# Side-chain swaps in a nanobody against a NifU-type domain

The binder covered a stretch of β-strands and adjoining loops on the target, a NIF system FeS cluster assembly NifU N-terminal domain-containing protein from Rhabditida. This surface mixed hydrophobic side chains, exposed backbone and lysines. All outcomes were predicted from modeled target–binder complexes, and neither they nor the structures were measured.

Target sequence: MAFRLVPSTVRALSCPKVPLVTSTAKYHEKVIDHYENPRNVGALDKNDPNVGTGIVGAPACGDVMKLQIKVDENGKIVDAKFKTFGCGSAIASSSLATEWIRGKTIEYAGSIKNDQIAKELCLPPVKLHCSMLAQDAIEAALKDYKKKQGTKETAAGGESN

Starting nanobody (VHH) sequence: EVQLVESGGGTVQPGGSLRLSCEVSGTNFFILAMGWDRQAPGKQRELVATIDIYGDIKYADSVKGRFAISRDKDKNTVYLEMNNLKPEDTAVYYCDVLPVDEDDLRPIRSWGQGTQVTVSS

Predicted starting complex, target first:
């Protein structure tokens, strides 16, 4: 129900406080930085029971995003890696996402929403799908990790927290 | 690299039914979309149906209401159930997939060898 179609009325330069004039660049400096210097590029062992792997894509645009997390026994993300095939906004979104979740709990990672990513990077409306893919990639990685942990016998019976 | 094996084609009378299948095999891949194209003699290849990883389905107008696409998530297999077949459905049907290598994430569209469907009175 909350997942509605995106309105066709999208606007490019949507960042509310872009400086009056930038001589040539249309993109926020954080997008350029993450695009040119992506953080956490790489891969983790997908067969490690403590690694969650999320692969998501948008067939219409051709963007594909792989995000992997390694989680310790306390629920902390001790490593996060990504690879992305697609546009610069997709690379920047996944780079930022891995930077945010590294060192945080899986609960914190699960709370990240695409609008936070889009706002931080000042993504234009036509690129909002890139932040959505990053959110989807985190959720897919968390789901994969939790599925691997669920193969153990859950003797707690759902009590505790 | 992936390999595609189509099956289920054949000859049927008008009004009949057939079920095509396409099994995708290989190592280290993830499929973004699967579907079917067809090519009748002397005509250009046309899209028949597609299904993506989110379950979103599209059909050519000429087959809506008669054909149903589905996939088996566990076996990387796509099916096309063709009902109320007409002579104009006669064509070679090609499995059409968009696999992605899990390491470099590059999508490379691939087609099968094709399976003949003949509808004759």
């Amino acid at each position: 129900m909350a997942f509605r179609l995106v309105p066709s009325t999208v606007r490019a330069l949507s960042c509310p406080k872009v400086p009056l004039v930038t001589s040539t660049a249309k993109y926020h400096e954080k997008v350029i930085d993450h695009y040119e210097n992506p953080r956490n590029v790489g891969a983790l062992d997908k067969n490690d029971p403590n690694v969650g792997t999320g692969i998501v894509g948008a067939p219409a645009c051709g963007d594909v995003m792989k995000l992997q997390i390694k989680v310790d026994e306390n629920g902390k993300i001790v490593d996060a890696k990504f690879k992305t095939f697609g546009c610069g906004s997709a690379i920047a979104s996944s780079s930022l996402a891995t930077e945010w979740i590294r060192g945080k709990t899986i609960e914190y990672a699960g709370s990240i929403k695409n609008d936070q990513i889009a706002k931080e990077l000042c993504l234009p409306p036509v690129k909002l799908h890139c932040s959505m893919l990053a959110q989807d990639a985190i959720e897919a990685a968390l789901k994969d990790y939790k599925k691997k942990q669920g193969t153990k016998e859950t003797a707690a019976g759902g009590e505790s927290n | 690299e992936v390999q595609l094996v189509e099956s289920g084609g054949g000859t049927v009378q008008p009004g009949g039914s057939l079920r095509l299948s396409c099994e995708v095999s290989g190592t280290n891949f993830f499929i973004l979309a699967m579907g079917w194209d067809r090519q009748a003699p002397g005509k250009q290849r046309e899209l028949v149906a597609t299904i993506d990883i989110y379950g979103d389905i599209k059909y050519a107008d000429s087959v809506k209401g008669r054909f149903a696409i589905s996939r088996d998530k566990d076996k990387n297999t796509v099916y096309l159930e063709m009902n109320n077949l007409k002579p104009e459905d006669t064509a070679v049907y090609y499995c059409d997939v968009l696999p992605v290598d899990e390491d470099d994430l590059r999508p490379i569209r691939s087609w099968g060898q094709g399976t003949q469907v003949t509808v004759s009175s």

Numbering ran sequentially along each chain rather than by an antibody scheme. Initially, the binder's CDR1 lay against target Ile55, Gly57 and Pro59, and its CDR2 also reached Gly57. CDR3 extended across target Val64, Lys66, Lys83 and Phe85. Each mutant was made from, and compared with, the best design so far, called the parent.

## The binding loops around target Gly57 and Lys83

Judged against the parent, tryptophan in place of Tyr54 (CDR2) with histidine in place of Arg106 (CDR3) conferred diminished predicted binding. Tyr54 had hydrogen-bonded to the backbone of target Gly57, and Arg106 had rested against target Phe85. Tryptophan lacks the tyrosine hydroxyl and histidine has less reach than arginine, but the mutant could not be placed reliably, and neither swap could be singled out.

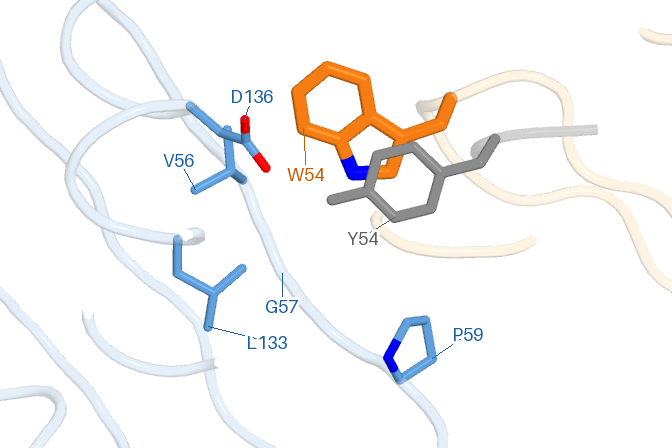
Tryptophan in place of Tyr54 near target Gly57, Pro59 and Asp136, with the old side chain gray, the new one orange and target residues blue. Only one of the repeated predictions is pictured each time, with dashes for its possible hydrogen bonds; the text counts only contacts that most of the models share.

With tyrosine in place of Asp103 in CDR3, binding was expected to be poorer. Asp103 had formed a backbone hydrogen bond with target Lys83, whereas the mutant's position on the target was uncertain. A bulky, neutral ring may have suited this lysine-rich area less than a small acid.

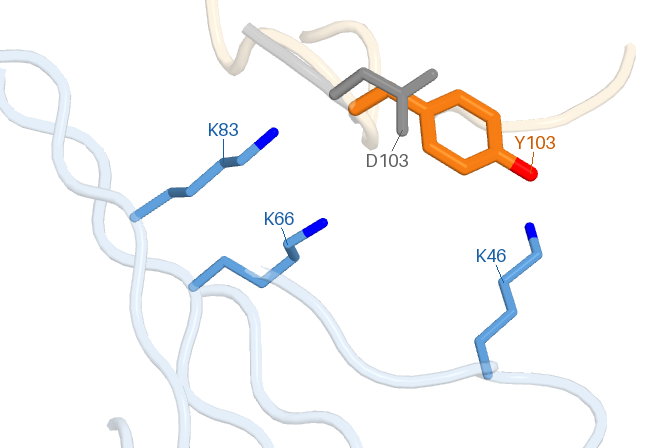
Tyrosine in place of Asp103, with target Lys46, Lys66 and Lys83.

The binder bearing aspartate in place of Asn28 (CDR1) and asparagine in place of Asp103 was predicted to stick less well than the parent. Asn28 had only grazed target Lys46, and no dependable model showed whether an acid there could pair with it. Asparagine kept the shape of Asp103 without its charge, a possible cost that could not be separated from the other swap.

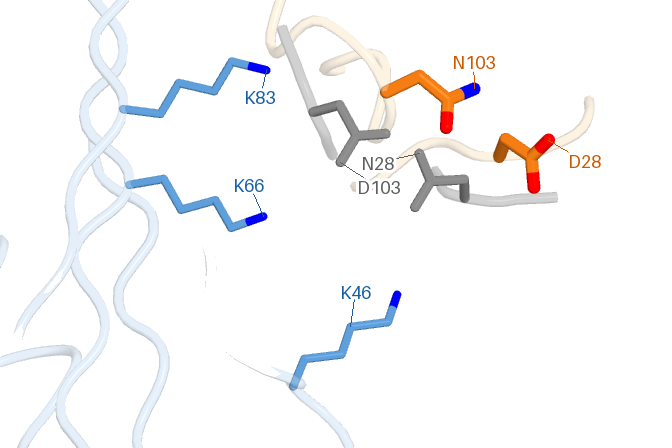
Aspartate in place of Asn28 and asparagine in place of Asp103, with target Lys46, Lys66 and Lys83.

Given glutamine in place of Asp103, the binder engaged the target less readily in the model. The fate of the bond to target Lys83 was unknown, because the arrangement was again unresolved. All the replacements at this position had removed a negative charge, suggesting that it mattered beside the target's lysines.

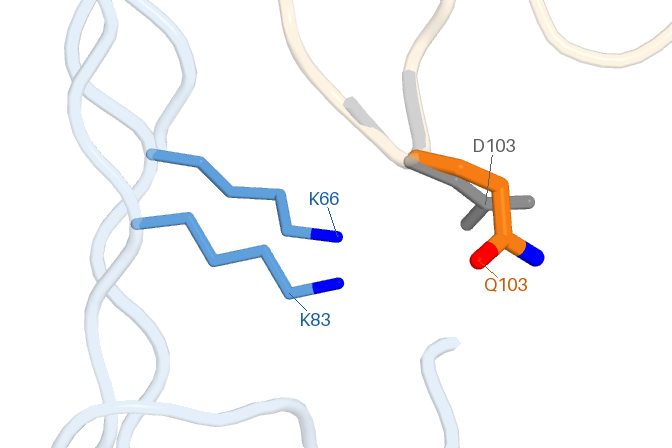
Glutamine in place of Asp103, laid onto the parent's pose, with target Lys66 and Lys83.

The mutant with phenylalanine in place of Leu32 in CDR1 had a looser predicted grip than the parent. Leucine had sat against target Gly57 and Pro59. A rigid ring may have fitted poorly so close to the target backbone, although the model was too uncertain to show this.

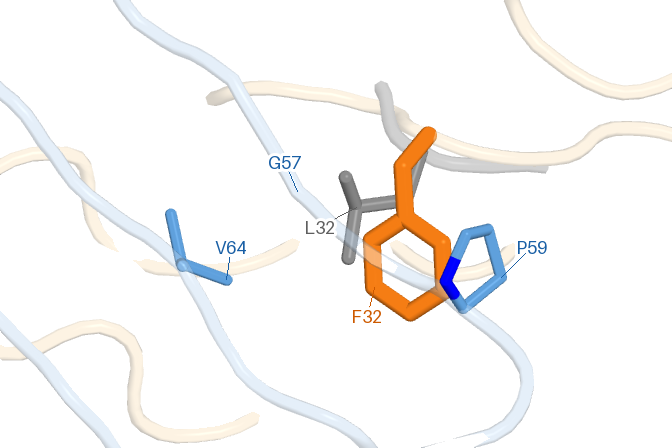
Phenylalanine in place of Leu32, laid onto the parent's pose, with target Gly57, Pro59 and Val64.

Computationally, the binder carrying tyrosine in place of both Leu32 and Asp103 bound unfavorably compared with the parent. No trustworthy placement emerged to compare with the old contacts at target Gly57, Pro59 and Lys83. The mutant combined another ring at position 32 with a swap that had already lost on its own, and the starting design remained the parent.

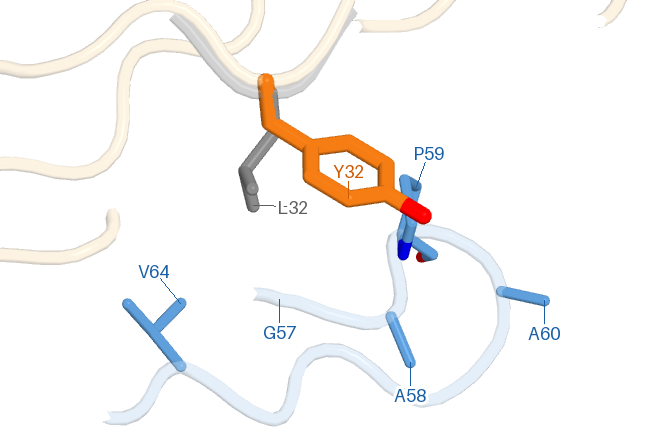
Tyrosine in place of Leu32, laid onto the parent's pose, with target Gly57, Ala58, Pro59 and Val64.

## CDR3 and CDR2

Relative to the parent, tryptophan in place of Pro99 in CDR3 conferred greatly improved predicted binding. Neither residue touched the target consistently, so direct contact did not explain the gain. Elsewhere, binder Ile53 settled against target Val56 and binder Asp103 formed a salt bridge with target Lys66, while binder Leu32 lost its packing with target Gly57. Exchanging a backbone-constraining proline for a large aromatic may have reshaped or supported the loop. This mutant became the parent.

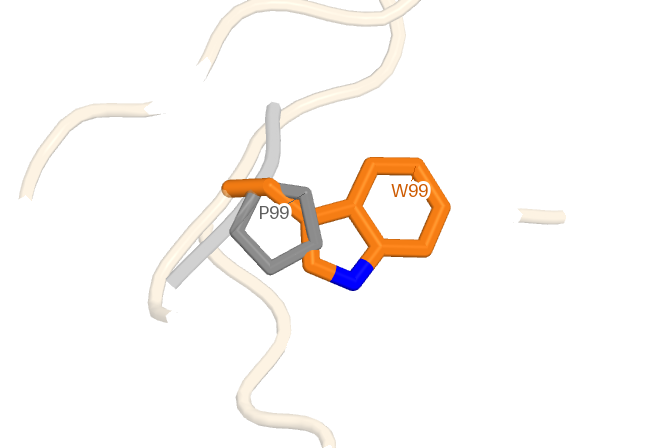
Tryptophan in place of Pro99, with the old binder laid onto the new pose and no target residue close enough to be drawn.

With glutamine in place of Ile53 and lysine in place of Tyr54, both in CDR2, binding was expected to be better. Ile53 had leaned on target Val56, whereas Gln53 hydrogen-bonded to the backbone of target Ile55 and Gly57. In this parent, Tyr54 had touched and hydrogen-bonded to Asp136 on a target helix, and Lys54 made a salt bridge there instead. An amide suits exposed strand backbone and a cation suits an acid, so either swap could have contributed. Both were carried forward.

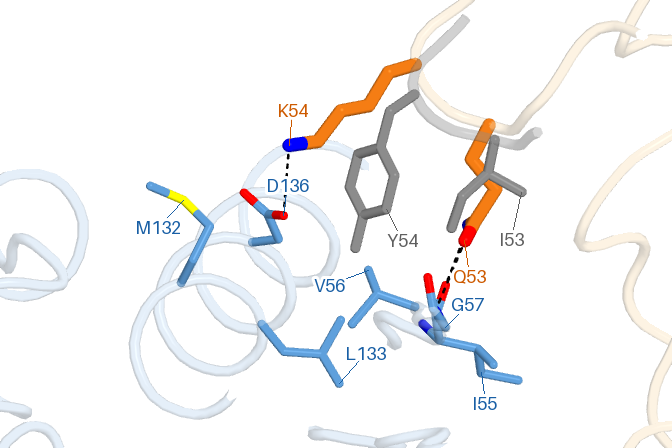
Glutamine in place of Ile53 and lysine in place of Tyr54, with target Ile55, Val56, Gly57 and Asp136.

## The target's Val64–Phe85 patch and neighboring lysines

The binder bearing tryptophan in place of Leu105 and proline in place of Arg106, both in CDR3, was predicted to stick far less well than the parent. Trp105 kept leucine's contacts with target Val64, Lys66 and Lys83 and added Phe85, which Pro106 touched as arginine had. However, binder Val100 came away from target Val64, and the salt bridge from binder Asp103 to target Lys66 disappeared. The larger ring, the stiffer backbone or both may have displaced the loop.

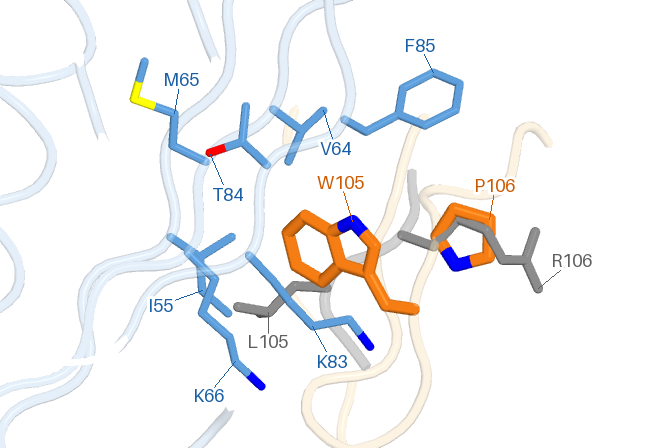
Tryptophan in place of Leu105 and proline in place of Arg106, with the old binder laid onto the new pose, beside target Val64, Lys66, Lys83 and Phe85.

Given tyrosine in place of Leu32 and leucine in place of Pro107 (CDR3), the binder was computed to engage the target much less readily. In this parent, Leu32 had only brushed target Val56, Gly57 and Val64, while Pro107 had nestled against target Val64 and Phe85. The mutant's binding mode could not be established. Added bulk in CDR1 and the loss of proline's rigidity in CDR3 were both plausible causes.

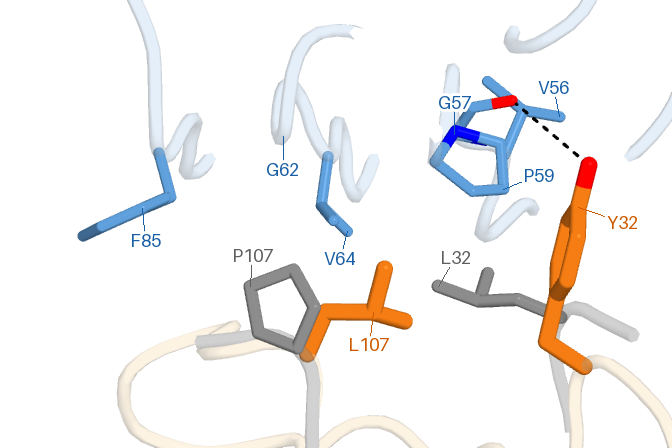
Tyrosine in place of Leu32 and leucine in place of Pro107, with target Gly57, Pro59, Val64 and Phe85.

The mutant with isoleucine in place of Gln53 and aspartate in place of Glu102 (CDR3) had a far looser predicted grip. The restored isoleucine could not make glutamine's hydrogen bonds to the target backbone and scarcely reached target Ile55. Asp102 retained the salt bridge to target Lys46 and the backbone hydrogen bond with target Lys66, but lost the longer glutamate's packing against Ile55. Binder Asn28 also lost a hydrogen bond to Lys46, and binder Asp103 its salt bridge to Lys66. Preserving the charge had not preserved the surrounding network, although the swaps' separate effects were unknown.

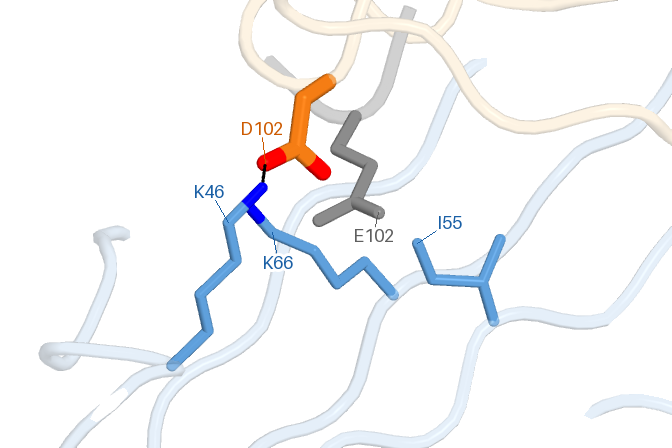
Aspartate in place of Glu102, with target Lys46, Ile55 and Lys66.

## CDR1 and CDR3 along the target strands

Computationally, the binder carrying histidine in place of Phe30 (CDR1) and glutamate in place of Asp104 (CDR3) bound favorably compared with the parent. His30 lay against target Ile55 as phenylalanine had, and its ring nitrogens offered polar chemistry consistent with a new hydrogen bond to that residue's backbone. Glu104 lightly touched target Lys83 and Phe85, where aspartate had made no lasting contact. Binder Leu32 also returned to target Gly57. Both swaps entered the parent, with neither tested alone.

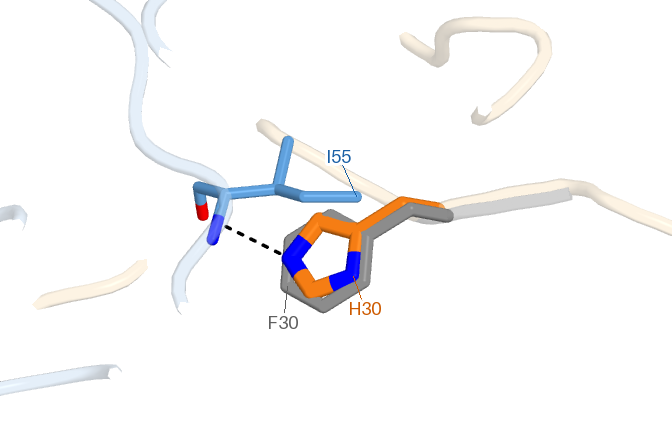
Histidine in place of Phe30, with target Ile55.

Judged against this parent, phenylalanine in place of Leu32 with aspartate in place of Glu104 conferred diminished predicted binding. Phe32 extended leucine's contact with target Gly57 to Val56, Pro59 and Val64, while Asp104 merely skimmed target Phe85. Binder Gln53 lost its hydrogen bond to Gly57, and framework Asp74 lost a salt bridge to target Lys147, although framework Lys73 moved clear of the like-charged target Lys143. The ring may have shifted the binder, but the shorter acid could also have contributed.

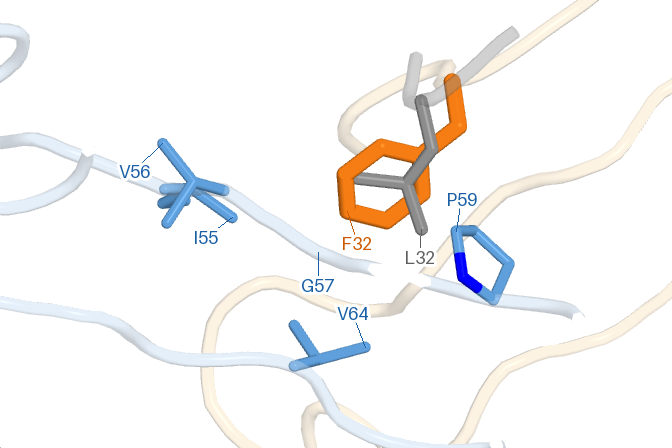
Phenylalanine in place of Leu32, with target Val56, Gly57, Pro59 and Val64.

With isoleucine in place of Leu98 and phenylalanine in place of Leu105, both in CDR3, binding was expected to be poorer. Ile98 met target Pro59 as leucine had. Phe105 kept the contacts with target Val64, Lys66, Lys83 and Thr84 and added Met65 and Phe85, while binder Leu32 gained target Val56. However, binder Glu102 and Asp103 lost their backbone hydrogen bonds with target Lys66 and Lys83, respectively, and Asp103 lost its salt bridge to Lys66. As in the Trp105 mutant, wider packing apparently came at the expense of nearby polar bonds.

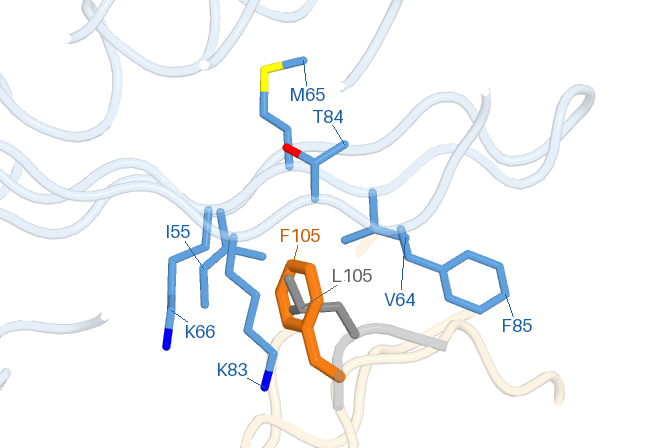
Phenylalanine in place of Leu105, with target Val64, Met65, Lys66, Lys83, Thr84 and Phe85.

The binder bearing serine in place of Leu105 was predicted to stick less well than the parent. Serine still touched target Lys83 and Thr84 but no longer covered Val64 and Lys66. Binder Asp103 gained a salt bridge to target Lys46, yet binder Leu32 left target Gly57, and the framework lost both the attraction to target Lys147 and the repulsion from Lys143. Together with the aromatic swaps, this suggested that the site suited a medium-sized hydrophobic side chain.

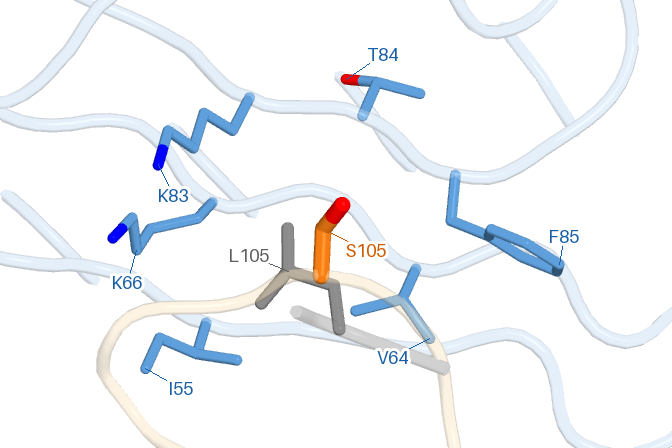
Serine in place of Leu105, with target Val64, Lys66, Lys83 and Thr84.

Given tyrosine in place of His30, the binder engaged the target less readily in the model. Tyrosine kept the packing against target Ile55 but lost the hydrogen bond to its backbone. Since phenylalanine had also lacked that bond, the position appeared to favor a compact ring with a well-placed polar atom.

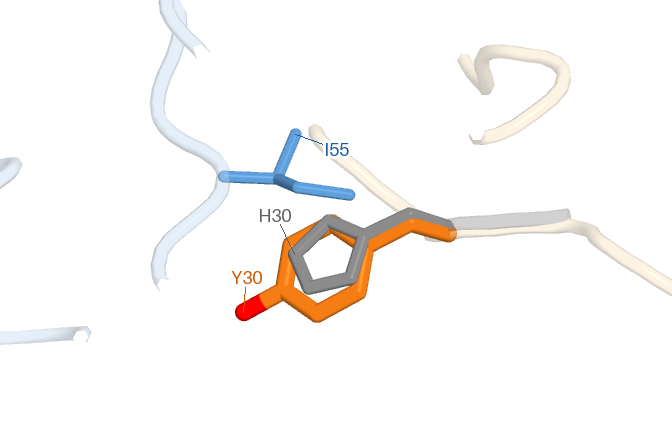
Tyrosine in place of His30, with target Ile55.

## The complete interface

The best design overall carried His30, Gln53, Lys54, Trp99 and Glu104. It was predicted to bind far better than the starting nanobody, and its interface was modeled with confidence.

Final sequence: EVQLVESGGGTVQPGGSLRLSCEVSGTNFHILAMGWDRQAPGKQRELVATIDQKGDIKYADSVKGRFAISRDKDKNTVYLEMNNLKPEDTAVYYCDVLWVDEDELRPIRSWGQGTQVTVSS

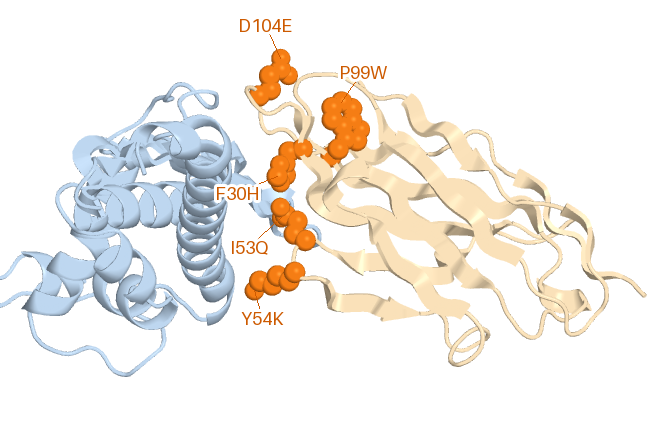
The whole final complex, with the target pale blue, the binder pale orange and side chains that differ from the start as orange spheres.

## What the target surface asked of a binder

The predictions favored polar side chains along the exposed backbone of target Ile55 and Gly57, supplied by binder His30 and Gln53. They also favored complementary charges: binder Lys54 facing target Asp136, and binder Glu102 and Asp103 facing target Lys46 and Lys66. Framework Asp74 paired with target Lys147, while the repulsion between framework Lys73 and target Lys143 remained untested by any swap.

The preferred packing came from modest hydrophobic side chains, with binder Leu32 at target Gly57, Leu98 at Pro59, and Val100, Leu105 and Pro107 around Val64. Binder Arg106 and Pro107 covered target Phe85. Tryptophan was favored at binder position 99, apparently acting indirectly.

The predictions argued against neutralizing binder Asp103, shrinking Leu105 to serine, or putting an aromatic ring at position 32 or tyrosine at 30. Aromatics at 105 and a shorter acid at 102 also appeared unfavorable, though these were tried only alongside other swaps. Overall, the models favored side chains that filled their sites while leaving the neighboring hydrogen bonds and salt bridges intact.